Engineer: The target is a CdiI immunity protein domain-containing protein from Pseudomonas: MKLPVLSHLLGCYFHQDWPEEYFDSAEALRNMLVDEPREMHVAGVREIDEVLGFNFSEKALEHLLVQEIGCFFAPDSEGLDYAGWLRKIREVLADGLPQC

The starting antibody Fv, with its heavy (H:) and light (L:) chains each numbered sequentially, is: VH: EVQLVESGAEVKKPGSSVKVSCKASGGTFGDDAISWVRQAPGQGLEWMGGIIPGYDAKNYAQKFQGRVTITADRSTSTVYMELSGLRSEDTAVYYCARLSILVGDYEDDLWGRGTLVTVSS VL: QSVLTQPPSASGTPGQRVTISCSGSSSINEFYPVYWYQQLPGTAPKLLIYRNDERPSGVPDRFSGSKSGTSASLAISGLRSEDEADYYCATFGNESEPIVFGGGTKLTVL

Here is the predicted structure of the unmutated complex.
Amino acid sequence: MKLPVLSHLLGCYFHQDWPEEYFDSAEALRNMLVDEPREMHVAGVREIDEVLGFNFSEKALEHLLVQEIGCFFAPDSEGLDYAGWLRKIREVLADGLPQC
Amino acid sequence: EVQLVESGAEVKKPGSSVKVSCKASGGTFGDDAISWVRQAPGQGLEWMGGIIPGYDAKNYAQKFQGRVTITADRSTSTVYMELSGLRSEDTAVYYCARLSILVGDYEDDLWGRGTLVTVSS
Amino acid sequence: QSVLTQPPSASGTPGQRVTISCSGSSSINEFYPVYWYQQLPGTAPKLLIYRNDERPSGVPDRFSGSKSGTSASLAISGLRSEDEADYYCATFGNESEPIVFGGGTKLTVL
């Protein structure tokens, strides 16, 4: 499954050493929203919806996000599973509007 | 070189089931969503469901929920679609496809040639 | 039923420009690009336009797509007899209804 936008958004902002760059996930997400154009936010929403539409198991989602995409955020640190975290990210990308 | 090869035409009785196969040759099996799309004679296209074989991740259109089962055999690079409780309105051509709309990085589709399933008493 | 609405038929003469509309207030939005398919009689559908306005390799530039608001349009300029076919729009709807096809438009070349 090719997810180039999620690879960029989640792989770059939640890379292996992301806690050295950002204080918490909220800061990483704010930087993602500010630094990335709206077109990337919109494409991210689409890729998340494609993933959520196929009813991946949590183990399969972990493999996809960690091994294929390179996302090193641990959703259980916020009381979420991977599907729940993807829905949160979707909501942030769709409705989070940095000041233009 | 990437192709989707479907099984041959079938004639079925009402109330029975049909299982259509779709063999992928060339390219990567497992990472791409493979869809089933049907078309009744003189009618439009209907997406029935799909599978990502490497993850066994599936989605079914609500219209077919409970009647359609999509599976994959990775050892033979084959996807199957089984439709149960057949009725005469299920007479259609059944396509397997790799749709660019679901696999957003592809700039073209792949379609099987279609399998005619005829349901008659 | 399709959530995407197309006229059931369209027609034109060789050399003319024809447009085929596709509308869907809940299905066509900023998040999901529209795709167009051509289906010649007796054949599988062929992708004609992807991501609103892009053409696969081998599709002539006289085929063009656009999207505005809750509608999309396929335009065929320099109409030819071989363009006589059925045309379908499609989009990704949502996780519960991920693929939506329009009802189709039968194009006749007079």

Analyst: Every structure and outcome here is a computed prediction, with no binding measured.

Engineer: The first round is H:Asp32Glu/H:Tyr55Asn/H:Leu102Ala. H:Asp32 has no steady contact, H:Tyr55 in CDR-H2 lies against target Phe56, Ala60 and Leu64, and H:Leu102 in CDR-H3 meets target Phe54. Gain, loss or neutral?

Analyst: A large predicted loss, with no reliable placement on the target. Shrinking two hydrophobic contacts together may be responsible. The starting design remains the incumbent.

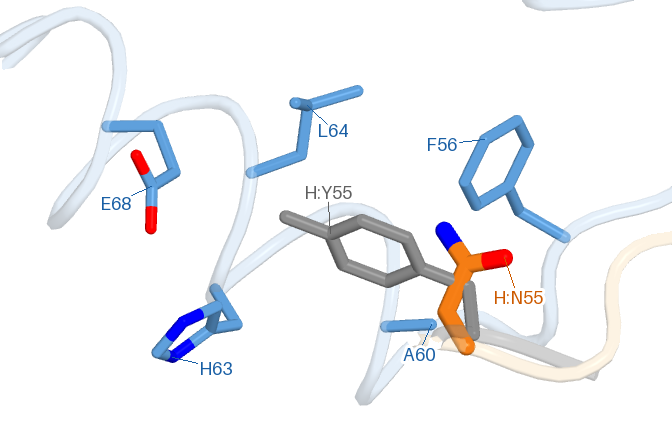
H:Tyr55Asn overlaid on the earlier pose near target Phe56, Ala60 and Leu64, with old side chains gray, new ones orange and target residues blue. Each close-up shows one of several predicted models, with close polar atoms joined by dashes; the discussion ignores those that don't recur across predictions.

Engineer: L:Tyr32 in CDR-L1 rests on target Arg46 and Asp49, hydrogen-bonding to the latter. Which way does L:Tyr32His push binding?

Analyst: Upward, in the prediction, so it becomes the incumbent. Histidine gives up the packing but keeps the hydrogen bond. Elsewhere H:Asn59 bonds to target Asn55, H:Asp105 reaches Pro4 and L:Pro98 meets Gly53, while H:Asp31 loses a backbone bond to Met1. The smaller ring may let the antibody settle differently.

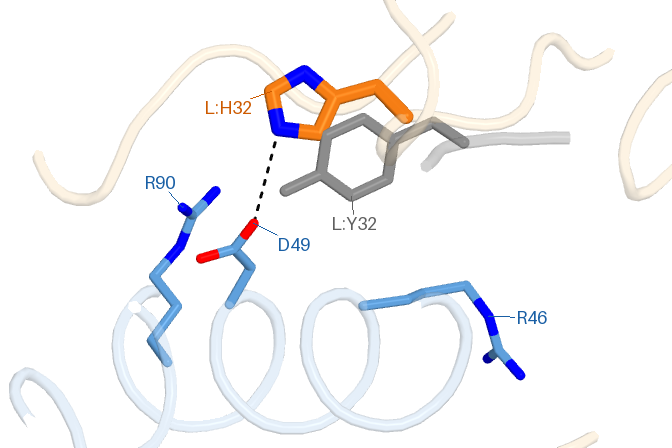
L:Tyr32His with target Arg46, Asp49 and Arg90.

Engineer: H:Ile52 contacts target Phe54 and Phe56, H:Ile101 grazes Glu50, and L:Phe31 covers Val42, Val45 and Ala94. How would you categorise H:Ile52Thr/H:Ile101Thr/L:Phe31Glu?

Analyst: Strongly affinity-reducing, as modelled. Both threonines only skim the target, and the glutamate retains just Val45. Polar side chains probably suit these hydrophobic patches poorly, though their individual effects can't be separated.

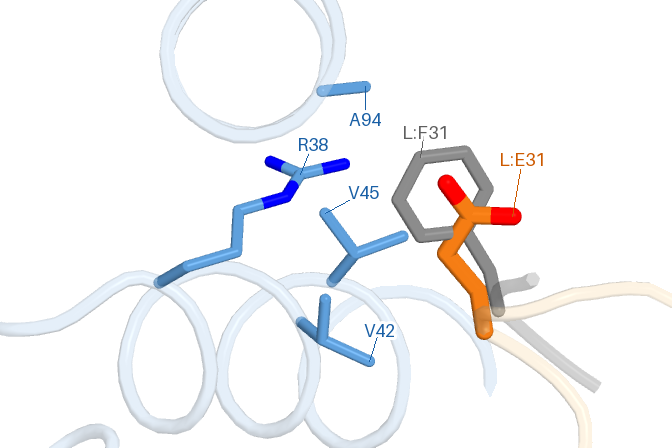
L:Phe31Glu with target Arg38, Val42, Val45 and Ala94.

Engineer: H:Gly50 hardly reaches target Phe54, H:Leu102 packs against it, and H:Asn59 hydrogen-bonds to Asn55 and the Gly53 backbone. True or false: H:Gly50Leu/H:Asn59Ala/H:Leu102Phe binds less tightly than the incumbent.

Analyst: True, by prediction. The new leucine and phenylalanine both contact target Phe54, but alanine cannot make the asparagine's hydrogen bonds. That loss, or crowding around Phe54, could explain it.

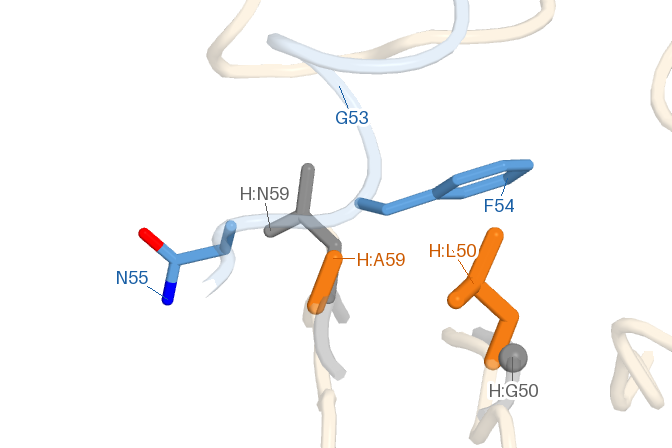
H:Asn59Ala and H:Gly50Leu with target Gly53, Phe54 and Asn55.

Engineer: H:Ala33 in CDR-H1 touches target Phe54, H:Ala57 touches Phe56, and H:Val103 touches Glu50. Your verdict on H:Ala33Met/H:Ala57Phe/H:Val103His: tighter, looser or the same?

Analyst: Much looser, the prediction says. Methionine keeps target Phe54 and phenylalanine adds Ala60, but histidine scarcely reaches Glu50. The H:Asn59 bond to Asn55 and the L:His32 bond to Asp49 disappear, suggesting that the combined bulk shifts the antibody.

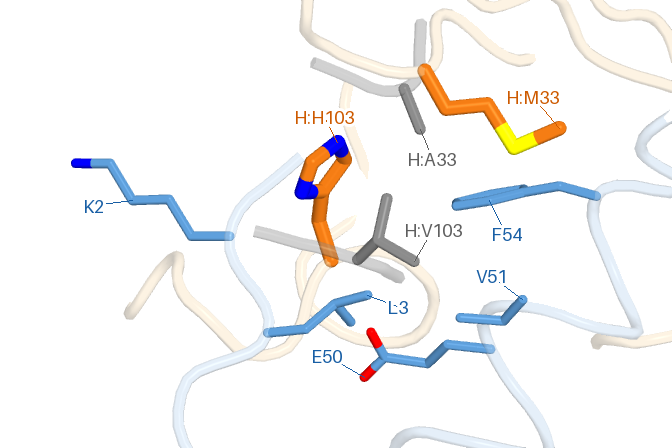
H:Val103His and H:Ala33Met with target Glu50, Val51 and Phe54.

Engineer: Would H:Ala33Ile alone, at that contact with target Phe54, leave binding unaffected?

Analyst: No, predicted binding drops. Isoleucine still meets Phe54, and new contacts appear elsewhere, so the contacts don't explain it. Perhaps this spot only has room for a small side chain.

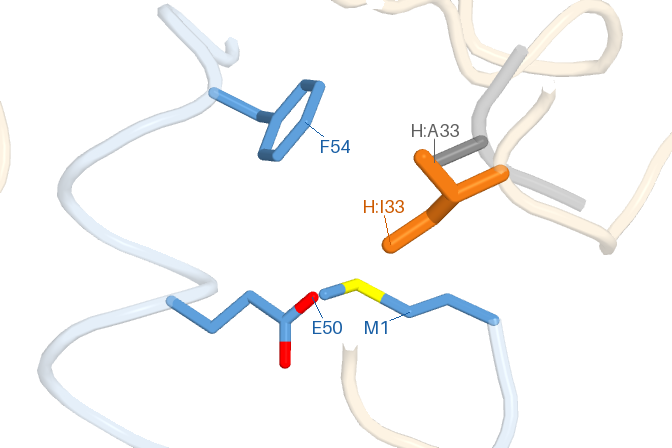
H:Ala33Ile with target Met1, Glu50 and Phe54.

Engineer: H:Gly104 in CDR-H3 just brushes target Lys2. Is H:Gly104Ser a gain, a loss or neutral?

Analyst: Neutral, as computed, and not carried forward. Serine hydrogen-bonds to target Glu50, while H:Asp105 leaves Pro4. The two effects may cancel.

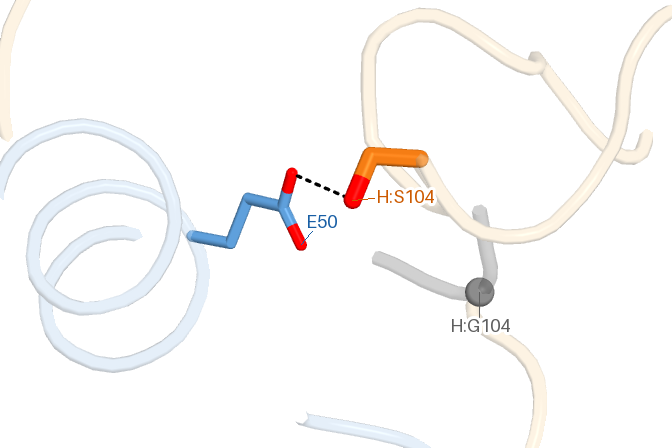
H:Gly104Ser by target Glu50, with the old binder overlaid on the new pose.

Engineer: H:Tyr55 sits against target Phe56, Ala60 and Leu64. In which direction does H:Tyr55Phe move binding?

Analyst: Predicted binding stays about level, so tyrosine remains. Phenylalanine holds those contacts and adds target Met1 and His63. In this incumbent, the ring seems to matter more than the hydroxyl.

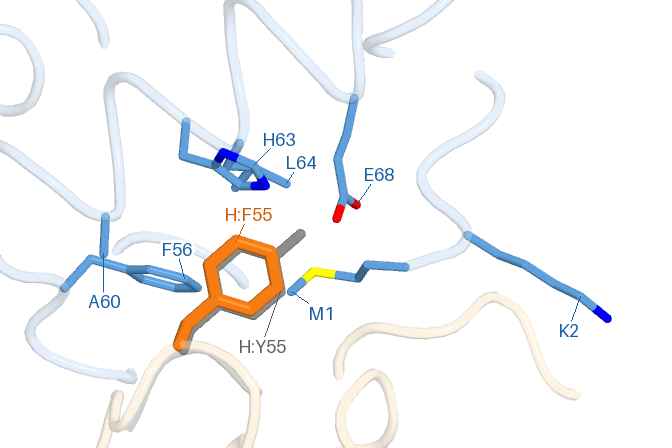
H:Tyr55Phe with target Met1, Phe56, Ala60, His63 and Leu64.

Engineer: L:Phe31 lies across target Val42, Val45 and Ala94. Is L:Phe31Tyr affinity-enhancing, affinity-reducing or affinity-neutral?

Analyst: Affinity-neutral in the prediction, and the incumbent stands. Tyrosine keeps both valines but loses Ala94, while L:His32 gains packing against Arg46 and Asp49. Either aromatic ring apparently covers the valines adequately.

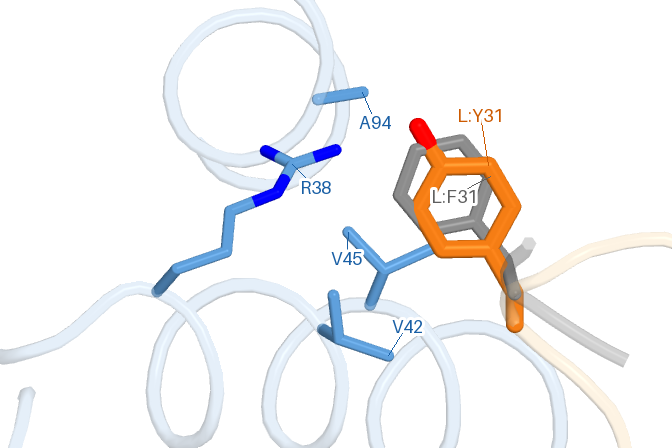
L:Phe31Tyr with target Arg38, Val42, Val45 and Ala94.

Engineer: H:Tyr55 and H:Ala57 share target Phe56, and L:Phe92 in CDR-L3 leans on Asp49. True or false: H:Tyr55Thr/H:Ala57Met/L:Phe92Lys binds less tightly than the incumbent.

Analyst: True, it is predicted to bind far less tightly, and no dependable pose emerges. Removing two aromatic rings is a plausible cause, but I can't single out one mutation.

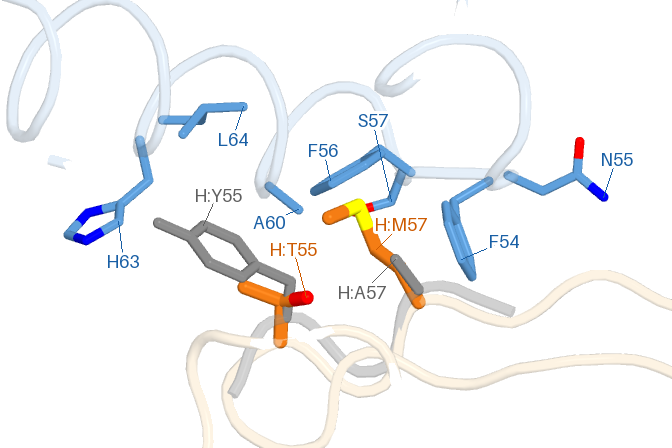
H:Tyr55Thr and H:Ala57Met overlaid on the earlier pose near target Phe54, Phe56, Ala60 and Leu64.

Engineer: Now H:Leu102Phe by itself, where leucine meets target Phe54. Tighter, looser or the same?

Analyst: Looser, as modelled. The Phe54 contact persists and nothing else changes, so the contacts offer no explanation. A rigid ring may fit less well than leucine. This mutation could also account for some of the fourth round's loss.

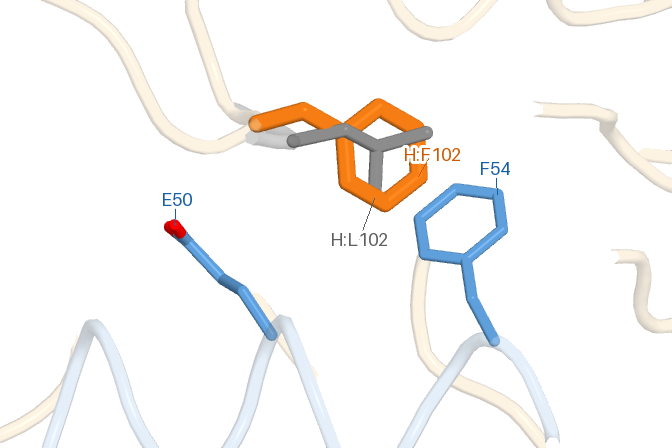
H:Leu102Phe with target Glu50 and Phe54.

Engineer: H:Tyr55 covers target Phe56, Ala60 and Leu64, H:Gly104 grazes Lys2, and L:Pro98 rests on Gly53. Would H:Tyr55Asp/H:Gly104Leu/L:Pro98Phe leave binding unaffected?

Analyst: No, predicted binding falls sharply. Aspartate retains only target Phe56. The new leucine reaches Arg46 and Glu47, and the phenylalanine spreads over Glu50, Gly53 and Phe54, while H:Leu102 loses Phe54. The added contacts seem a poor exchange for the original hydrophobic packing.

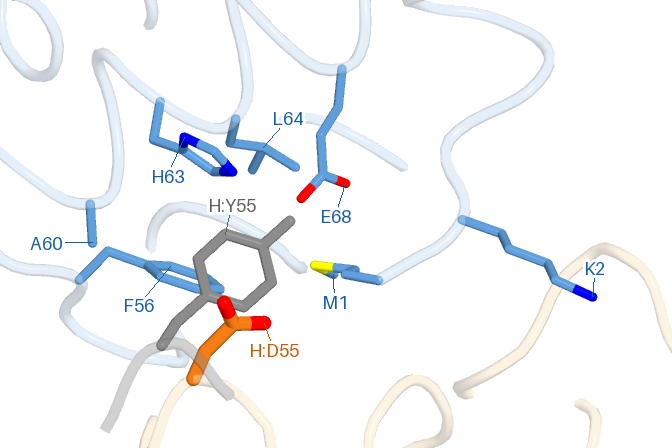
H:Tyr55Asp with target Phe56, Ala60, Leu64 and Glu68.

Engineer: Next is H:Leu102Lys, again at the leucine against target Phe54. Gain, loss or neutral?

Analyst: A predicted loss. Lysine keeps Phe54 and forms a salt bridge with target Glu50, but that may not repay the cost of partly burying a charge. With phenylalanine also faring worse, I infer that both leucine's shape and its hydrophobicity count.

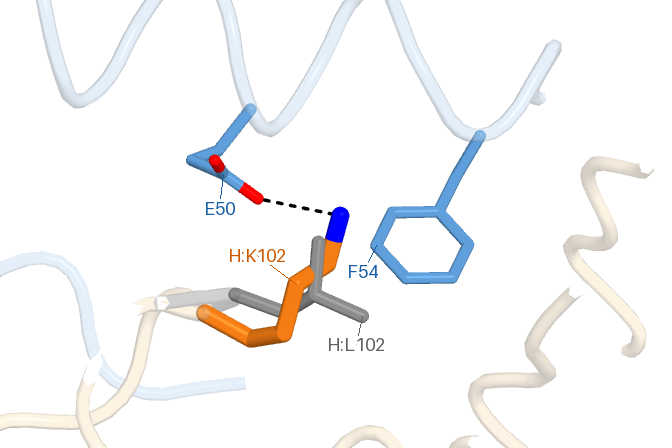
H:Leu102Lys with target Glu50 and Phe54.

Engineer: H:Asp31 only skims target Met1, H:Asp105 in CDR-H3 contacts Pro4, and L:Glu97 has no lasting contact. Which way does H:Asp31Gly/H:Asp105Ile/L:Glu97Ser push binding?

Analyst: Upward, by prediction, and all three enter the incumbent. Isoleucine lies against target Lys2 and Pro4, glycine still skims Met1, and serine makes no steady contact. H:Tyr55 gains hydrogen bonds to Glu68 and the Met1 backbone, although H:Asn59 loses its bond to Asn55. Better nonpolar packing could help, as could shedding negative charge against an acidic target, but no mutation is isolated.

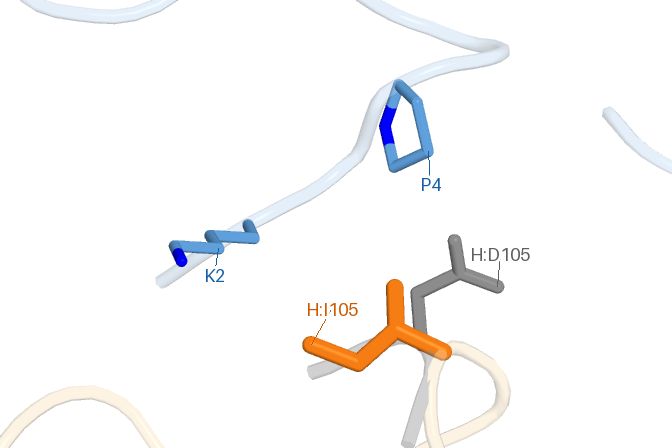
H:Asp105Ile with target Lys2 and Pro4.

Engineer: H:Gly31 brushes target Met1, H:Tyr55 now bonds to Met1 and Glu68 besides its packing, and H:Leu102 meets Phe54. How would you categorise H:Gly31Pro/H:Tyr55Phe/H:Leu102Asp?

Analyst: Strongly affinity-reducing, as computed. Proline gains packing and a backbone bond with target Met1, but phenylalanine lacks the tyrosine's hydrogen bonds. Aspartate leaves Phe54 and barely reaches the like-charged Glu50, and L:His32 loses its Asp49 bond. I suspect the aspartate, given the other results at H:Leu102, though the tyrosine hydroxyl may now matter too.

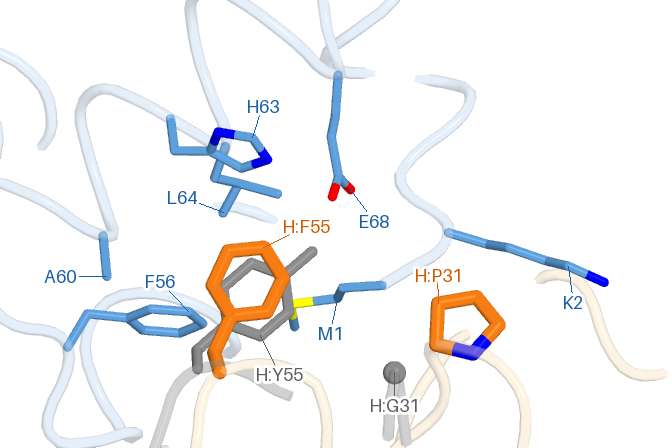
H:Tyr55Phe and H:Gly31Pro with target Met1, Phe56, Leu64 and Glu68.

Engineer: Which design comes out best overall?

Analyst: The one carrying L:Tyr32His and H:Asp31Gly/H:Asp105Ile/L:Glu97Ser, predicted to bind far better than the start, with a confidently modelled interface: VH: EVQLVESGAEVKKPGSSVKVSCKASGGTFGGDAISWVRQAPGQGLEWMGGIIPGYDAKNYAQKFQGRVTITADRSTSTVYMELSGLRSEDTAVYYCARLSILVGIYEDDLWGRGTLVTVSS VL: QSVLTQPPSASGTPGQRVTISCSGSSSINEFHPVYWYQQLPGTAPKLLIYRNDERPSGVPDRFSGSKSGTSASLAISGLRSEDEADYYCATFGNESSPIVFGGGTKLTVL

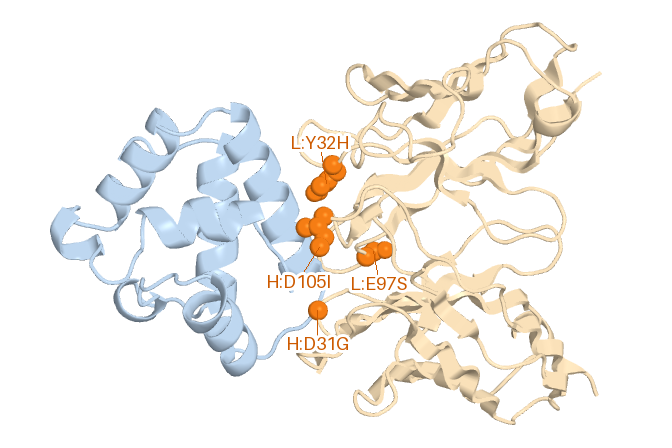
The final complex, with the target pale blue, the binder pale orange and side chains that differ from the start as orange spheres.

Engineer: What does this target want from a binder?

Analyst: The predictions favor closely fitted hydrophobic side chains around the target loop bearing Phe54 and Phe56: small H:Ala33 and H:Ala57, and aliphatic H:Ile52 and H:Leu102. They favor aromatic rings at H:Tyr55, against target Phe56, Ala60 and Leu64, and at L:Phe31, over Val42 and Val45.

The favored polar contacts are L:His32 to target Asp49 and H:Asn59 to the Gly53 backbone. The best design also retains salt bridges from L:Glu30 to Arg38 and L:Glu95 to Arg87, neither probed by mutation. H:Ile105 against target Pro4 and fewer acidic side chains are supported only as a package.

The predictions argue against extra bulk or charge beside target Phe54, and against combinations that replace the aromatic rings with small or charged residues. An added hydrogen bond or salt bridge is not by itself a reason to expect tighter binding.